Side-chain swaps in a nanobody against a YbjN domain

A binder at this site must cover exposed methionines and aliphatic side chains while also satisfying the acidic and polar groups among them, which are costly to strip of water. The surface, formed by helices and neighbouring loops, belongs to a YbjN domain-containing protein from the Terrabacteria group. All structures and outcomes here are computed by a prediction model, and real binding may differ.

Target sequence: MCPISAPESKRLAIAEFITRANYGMMIGNFELDFSDGEIRYKTGIDVEGDKLTSALINHLVYANLTMMDEYLPGIRAVIENNVFPQDAIAQIEQ

Starting nanobody: QVQLQESGGGLVQAGGSLTLSCAVSGLTDSVLYTGWFRQAPGKEREFVAAIIEINGNTYYTDSVKGRFTISRDNAKNTVFLQMNSLKPEDTAVYYCAASNRAVKTHLFTPSRYDYWGQGTQVTVSS

Residues are numbered sequentially along each chain, without an antibody numbering scheme. Each step makes several swaps in the parent, the best nanobody so far, and a variant is carried forward only if it improves on that parent.

In step 1, the D29G/I54L/R112F variant looks like a worse binder in the prediction. In the parent, Asp29 (CDR1) hydrogen-bonds to target Asn58, Ile54 (CDR2) sits against target Ile27, Leu56, His59 and Leu60, and Arg112 (CDR3) forms a salt bridge with target Glu70. The variant has no reliable placement, perhaps because two polar anchors go at once.

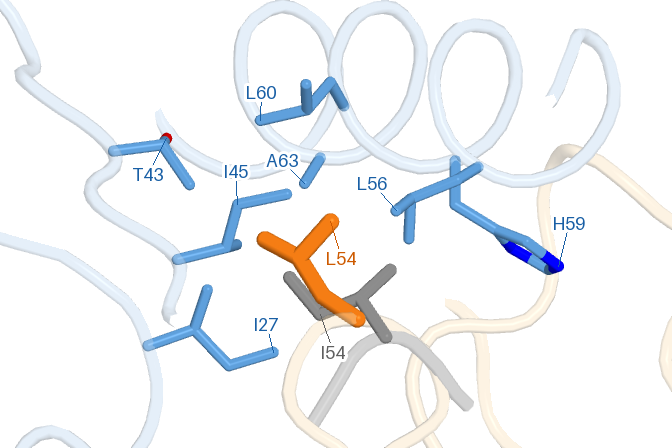
I54L among target Ile27, Leu56, His59 and Leu60, with the old side chain gray, the new one orange and target residues blue. Dashes in these pictures mark polar contacts in a single prediction; some don't hold up in repeat predictions, and the text doesn't count them.

Following L32S/R101Y in step 2, the nanobody is expected to bind less tightly. Leu32 (CDR1) covers target Ala63 and Thr66, while Arg101 (CDR3) only grazes target Thr66 and Glu70. Serine offers little nonpolar surface in place of leucine, a possible reason why no convincing complex emerges.

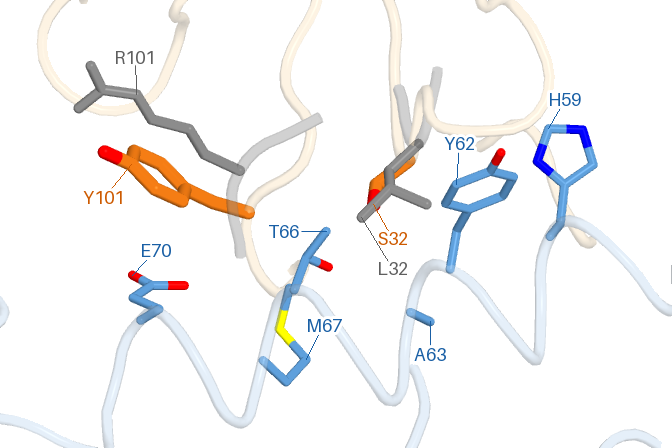
L32S/R101Y near target Ala63, Thr66 and Glu70.

For predicted binding, S30T/E53D/R112Y in step 3 is detrimental. The parent's Ser30 (CDR1) rests on target Tyr62, and its Glu53 (CDR2) on target His59. Those two swaps are conservative, whereas tyrosine cannot reproduce the charge pairing of Arg112. The variant's position on the target is uncertain.

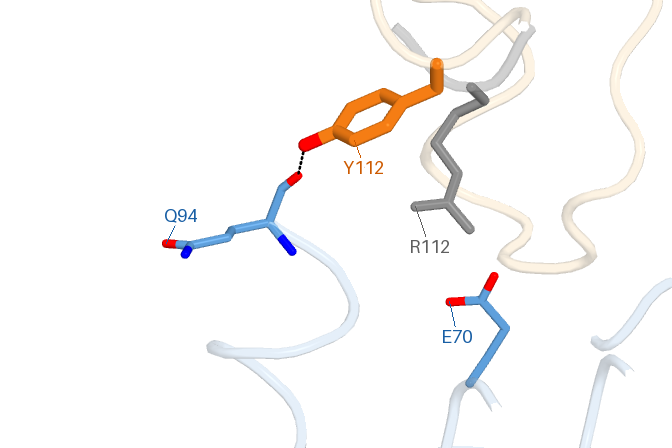
R112Y beside target Glu70 and Gln94.

In step 4, the modelled E53R/Y59F/N100I variant looks neither better nor worse, so the parent stays. Arg53 adds a hydrogen bond to target His59, and Phe59 (CDR2) lies on target Met26 as the tyrosine did. In CDR3, Ile100 loses the backbone hydrogen bond that Asn100 made with target Thr66. Gains and losses may cancel.

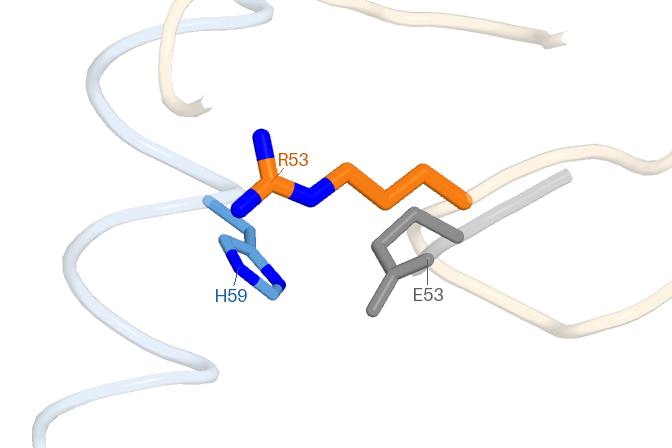
E53R beside target His59.

With D29H/S30D/T105V in step 5, binding is predicted to weaken. The first two swaps shift a negative charge along CDR1, where the parent meets target Asn58, His59 and Tyr62. Thr105 (CDR3) merely brushes target Gly24 and Met26. No dependable pose results, possibly because histidine substitutes poorly for the hydrogen-bonding carboxylate of Asp29.

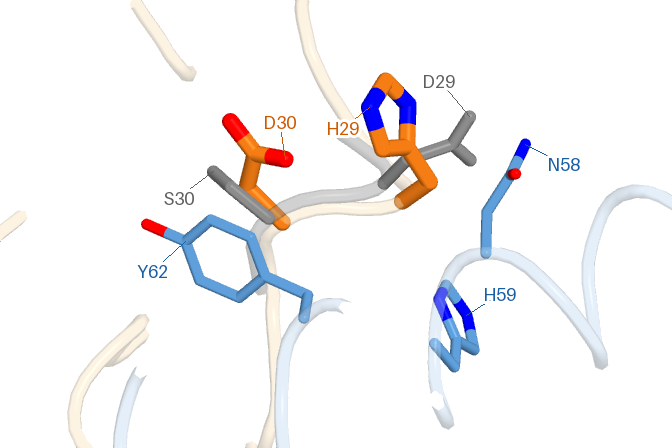
D29H/S30D near target Asn58, His59 and Tyr62.

In step 6, Y59F/R112V is detrimental to computed binding. The model cannot place this variant with confidence. Since Phe59 kept its contact with target Met26 in step 4, suspicion falls on Val112, which is short and uncharged and cannot pair with target Glu70.

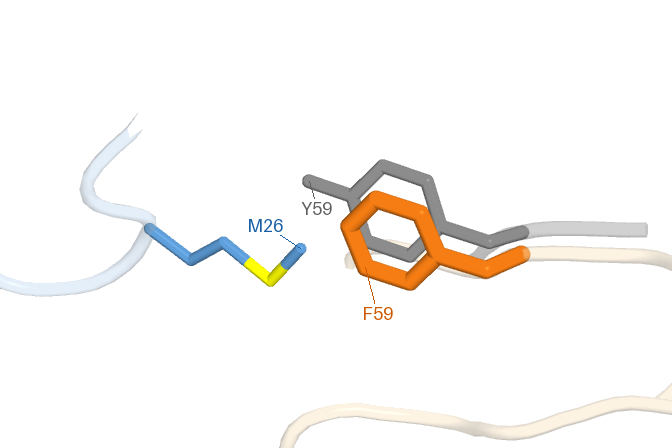
Y59F beside target Met26.

The S30D/I54L/K104R variant of step 7 is modelled as a worse binder. Besides revisiting CDR1 and CDR2, it replaces Lys104 (CDR3), which hydrogen-bonds to the backbone of target Arg20, Ala21 and Tyr23 and pairs with target Glu93. Arginine keeps the charge, but its broad, flat tip may not fit where a compact ammonium group does. The binding mode is unresolved.

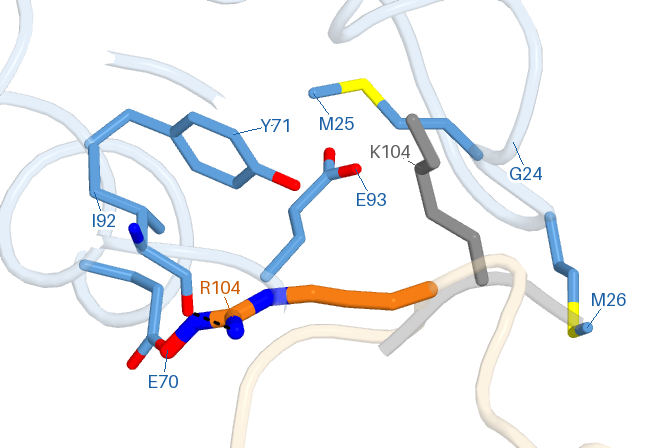
K104R among target Gly24, Met25 and Glu93.

Following E53W/T105P/Y113V in step 8, the nanobody is expected to bind more tightly, and it becomes the parent. Trp53 keeps the contact with target His59 and adds a hydrogen bond, as an indole can offer both a broad face and a donor. Pro105 only skims target Gly24 but may stiffen CDR3, and position 113 in that loop has no lasting contact before or after. Binder Ile52 gains target Met26, and binder Leu107 gains target Glu93. No one swap can be credited.

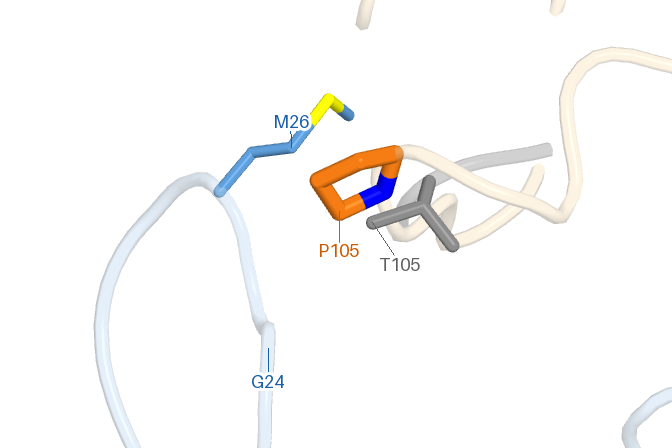
T105P near target Gly24 and Met26.

In step 9, L32Y/L107Y is strongly detrimental to predicted binding. The two leucines lie against the target's Ala63 region and Glu93, respectively. Larger, more rigid aromatic rings may crowd these spots, although the variant yields no trustworthy structure to show it.

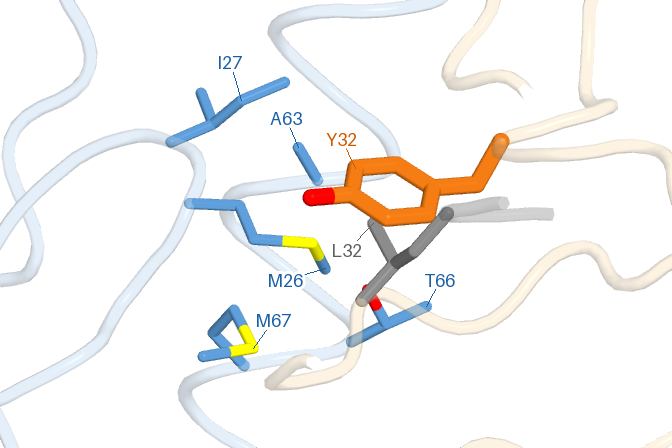
L32Y near target Ala63, Thr66 and Met67.

In step 10, the N55D/Y59I/R101L variant looks like a worse binder in the model. Leu101 settles against target Thr66, Met67 and Glu70, where arginine hardly touched, while binder Leu32 loses target Thr66 and binder Ala102 loses target Met67 and Tyr71. Ile59 retains target Met26. Asp55 (CDR2), like the asparagine, only grazes target Met26 and Ile27, but it brings a charge near nonpolar surface, which may be costly.

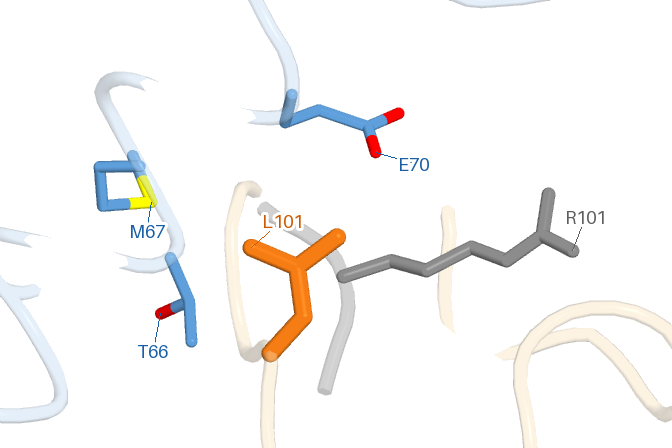
R101L against target Thr66, Met67 and Glu70.

After Y59R/R112N in step 11, weaker binding is predicted. Arg59 still lies on target Met26, but Asn112 gives up both the salt bridge to target Glu70 and a hydrogen bond to the backbone of target Ile92. New hydrogen bonds from binder Val103 and His106 apparently do not compensate.

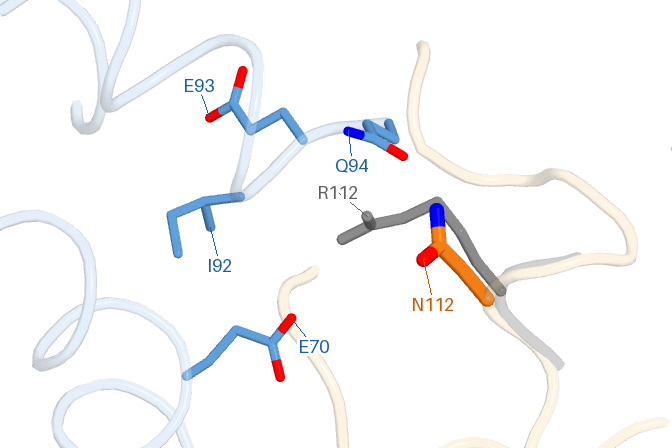
R112N near target Glu70 and Ile92.

For computed binding, I54L/R101L in step 12 is strongly beneficial, and this variant becomes the parent. Leu54 touches the same target residues as the isoleucine: Ile27, Ile45, His59 and Leu60. Leu101 again covers target Thr66, Met67 and Glu70, displacing nothing charged from a steady pairing, and binder Thr28 and Asp29 gain backbone hydrogen bonds with target His59. Leucine plausibly suits the methionine-bearing patch better than arginine does. Both swaps appeared earlier in poorer variants, so their companions or the background evidently matter.

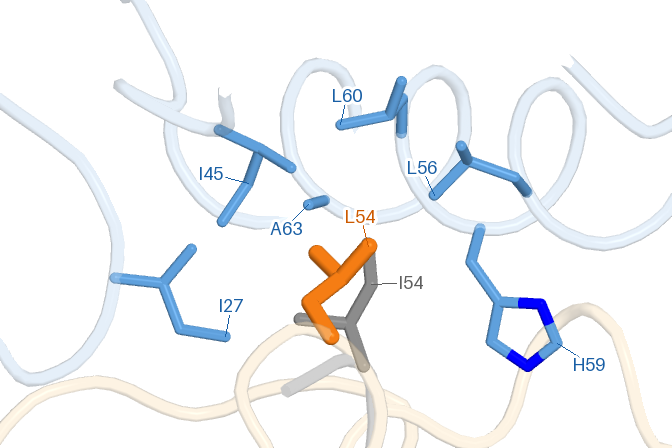
I54L among target Ile27, Ile45, His59 and Leu60.

The I52W/W53S/R112Y variant of step 13 looks like a far worse binder in the prediction. It puts a bulky ring where Ile52 (CDR2) meets target Met26 and Ile27, removes the indole that now spans target Ala55, Leu56 and His59, and sacrifices the Arg112 salt bridge. Any of these could explain why the model finds no secure arrangement.

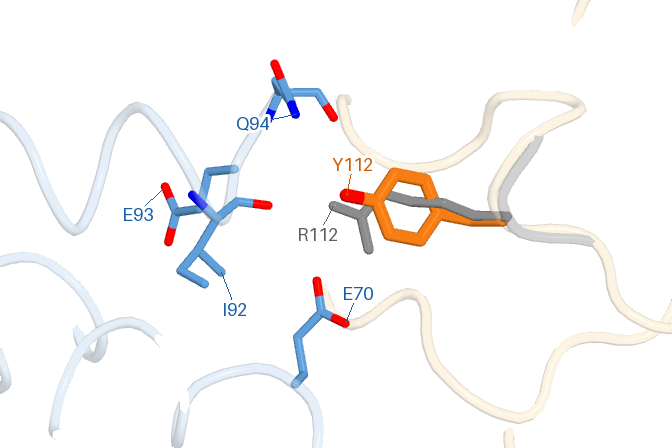
R112Y near target Glu70, Ile92 and Gln94, with the variant laid onto the parent's pose.

Following Y59I/P105I in step 14, the nanobody is expected to bind much less tightly. Ile59 keeps target Met26, but Ile105 only brushes that residue, on which proline now rests. Binder Val31, Trp53 and Leu101 each lose a contact, suggesting a shift across all three loops.

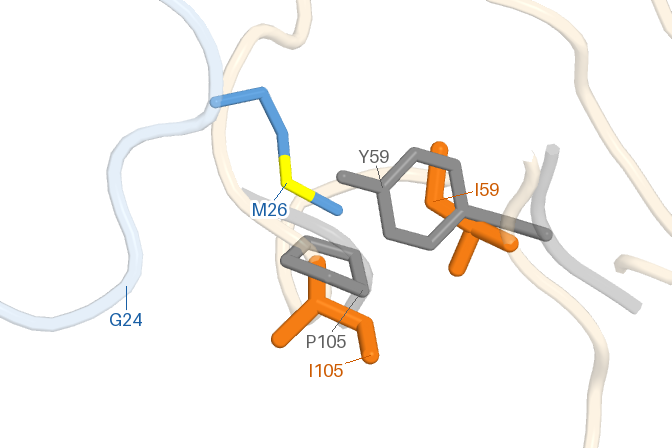
Y59I/P105I near target Gly24 and Met26.

In step 15, L32V/A102V is highly detrimental to modelled binding. Val32 no longer reaches target Ala63, and Val102 (CDR3) meets target Met26 where alanine met Ile27. Binder Ile52 also loses target Ile27, and binder Asn100 its hydrogen bond to target Thr66. Even small changes of shape seem to disturb this closely fitted centre.

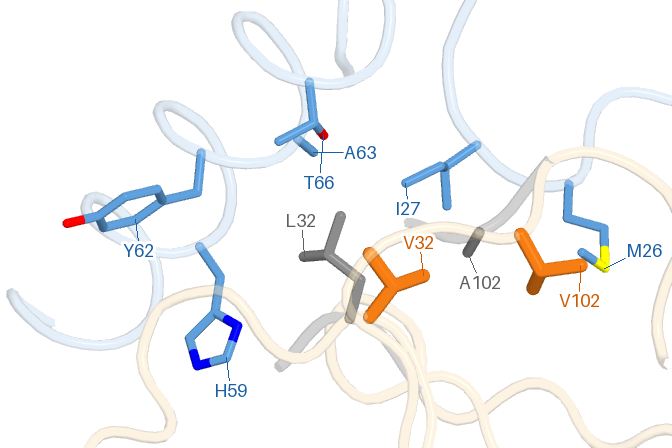
L32V/A102V near target Met26, Ile27 and Ala63.

In step 16, the S30Y/P105V variant is predicted to be a far worse binder. Tyr30 stays on target Tyr62 and Val105 on target Met26. Backbone hydrogen bonds from binder Thr28 and Asn100 disappear, though new packing appears along CDR3. These contacts do not clearly account for so large a drop.

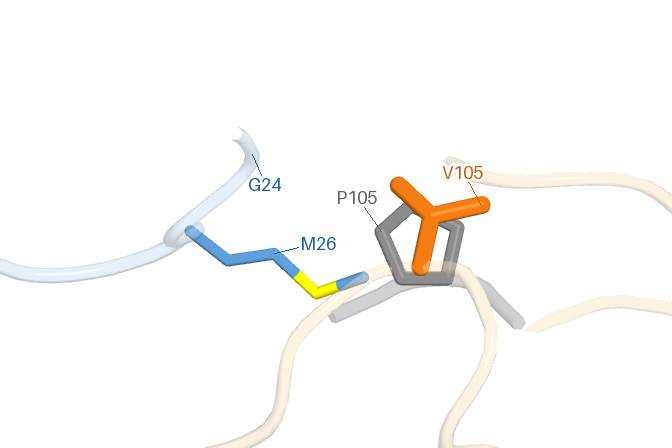
P105V beside target Gly24 and Met26.

With L101Y/K104F/P105I in step 17, much weaker binding is expected. These CDR3 swaps alter the contacts with target Met67, Glu93 and Met26, respectively, and leave no credible pose. Phenylalanine can supply none of the hydrogen bonds or charge of Lys104, a likely contributor.

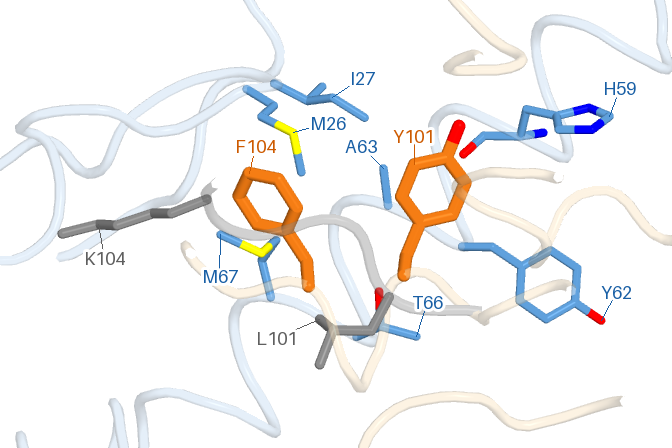
L101Y/K104F near target Met26, Thr66 and Met67, with the variant laid onto the parent's pose.

For predicted binding, W53V/F108M/R112I in step 18 is severely detrimental. It removes the rings of Trp53 from target His59 and of Phe108 (CDR3) from target Met26, along with the charge that faces target Glu70. The variant cannot be positioned reliably, so the causes remain entangled.

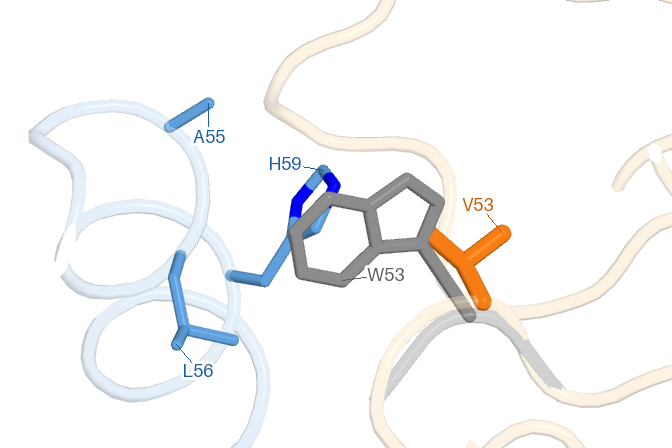
W53V near target Ala55, Leu56 and His59.

In step 19, the modelled W53Y/Y59F variant looks like a far worse binder. Tyr53 keeps target His59 but misses Ala55 and Leu56, and binder Thr28 and Asn55 lose hydrogen bonds to the target. Phe59 still lies on target Met26, so the smaller ring at position 53 is the likelier cause.

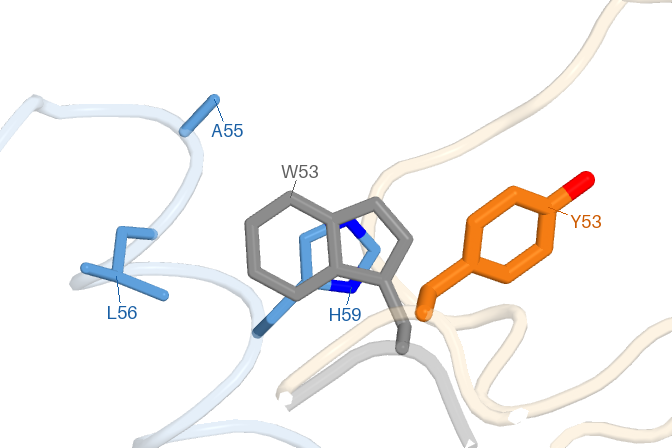
W53Y near target Ala55, Leu56 and His59.

The best design is the step 12 variant, which carries E53W/I54L/R101L/T105P/Y113V. It has a confidently modelled interface and is predicted to bind far better than the starting nanobody.

Final nanobody: QVQLQESGGGLVQAGGSLTLSCAVSGLTDSVLYTGWFRQAPGKEREFVAAIIWLNGNTYYTDSVKGRFTISRDNAKNTVFLQMNSLKPEDTAVYYCAASNLAVKPHLFTPSRVDYWGQGTQVTVSS

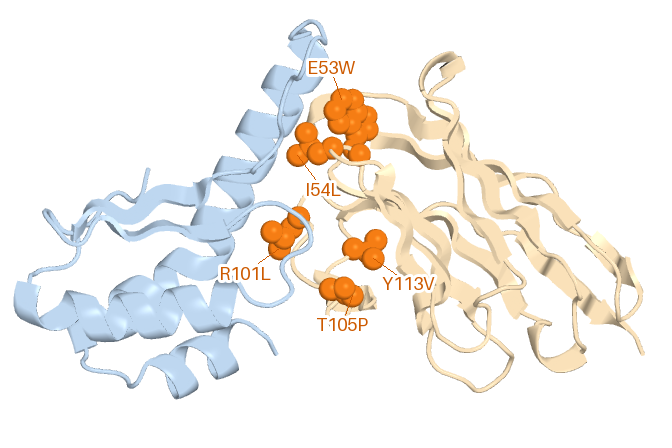
The final complex, with the target pale blue, the nanobody pale orange and side chains that differ from the start as orange spheres.

The predictions favor a nonpolar centre held between polar anchors, although no swap was tested alone. On the binder, Lys104 supplies a compact positive tip for the target backbone at Arg20, Ala21 and Tyr23 and for target Glu93. Arg112 supplies a long cation for target Glu70, and Asp29 a hydrogen-bond acceptor for target Asn58. Every variant that replaces one of these three fares worse.

Between the anchors, the favored binder residues are a broad tryptophan at 53 over target Ala55, Leu56 and His59, an aliphatic side chain at 54 against target Ile27, Ile45 and Leu60, and leucines at 32 and 101 on the target helix bearing Ala63 and Met67. Binder Ile52, Tyr59, Pro105 and Phe108 surround target Met26, with small Ala102 on neighbouring Ile27. The predictions argue against shrinking Trp53, resizing Leu32, exchanging Pro105 for a branched residue, or trading the charged anchors for hydrophobic bulk.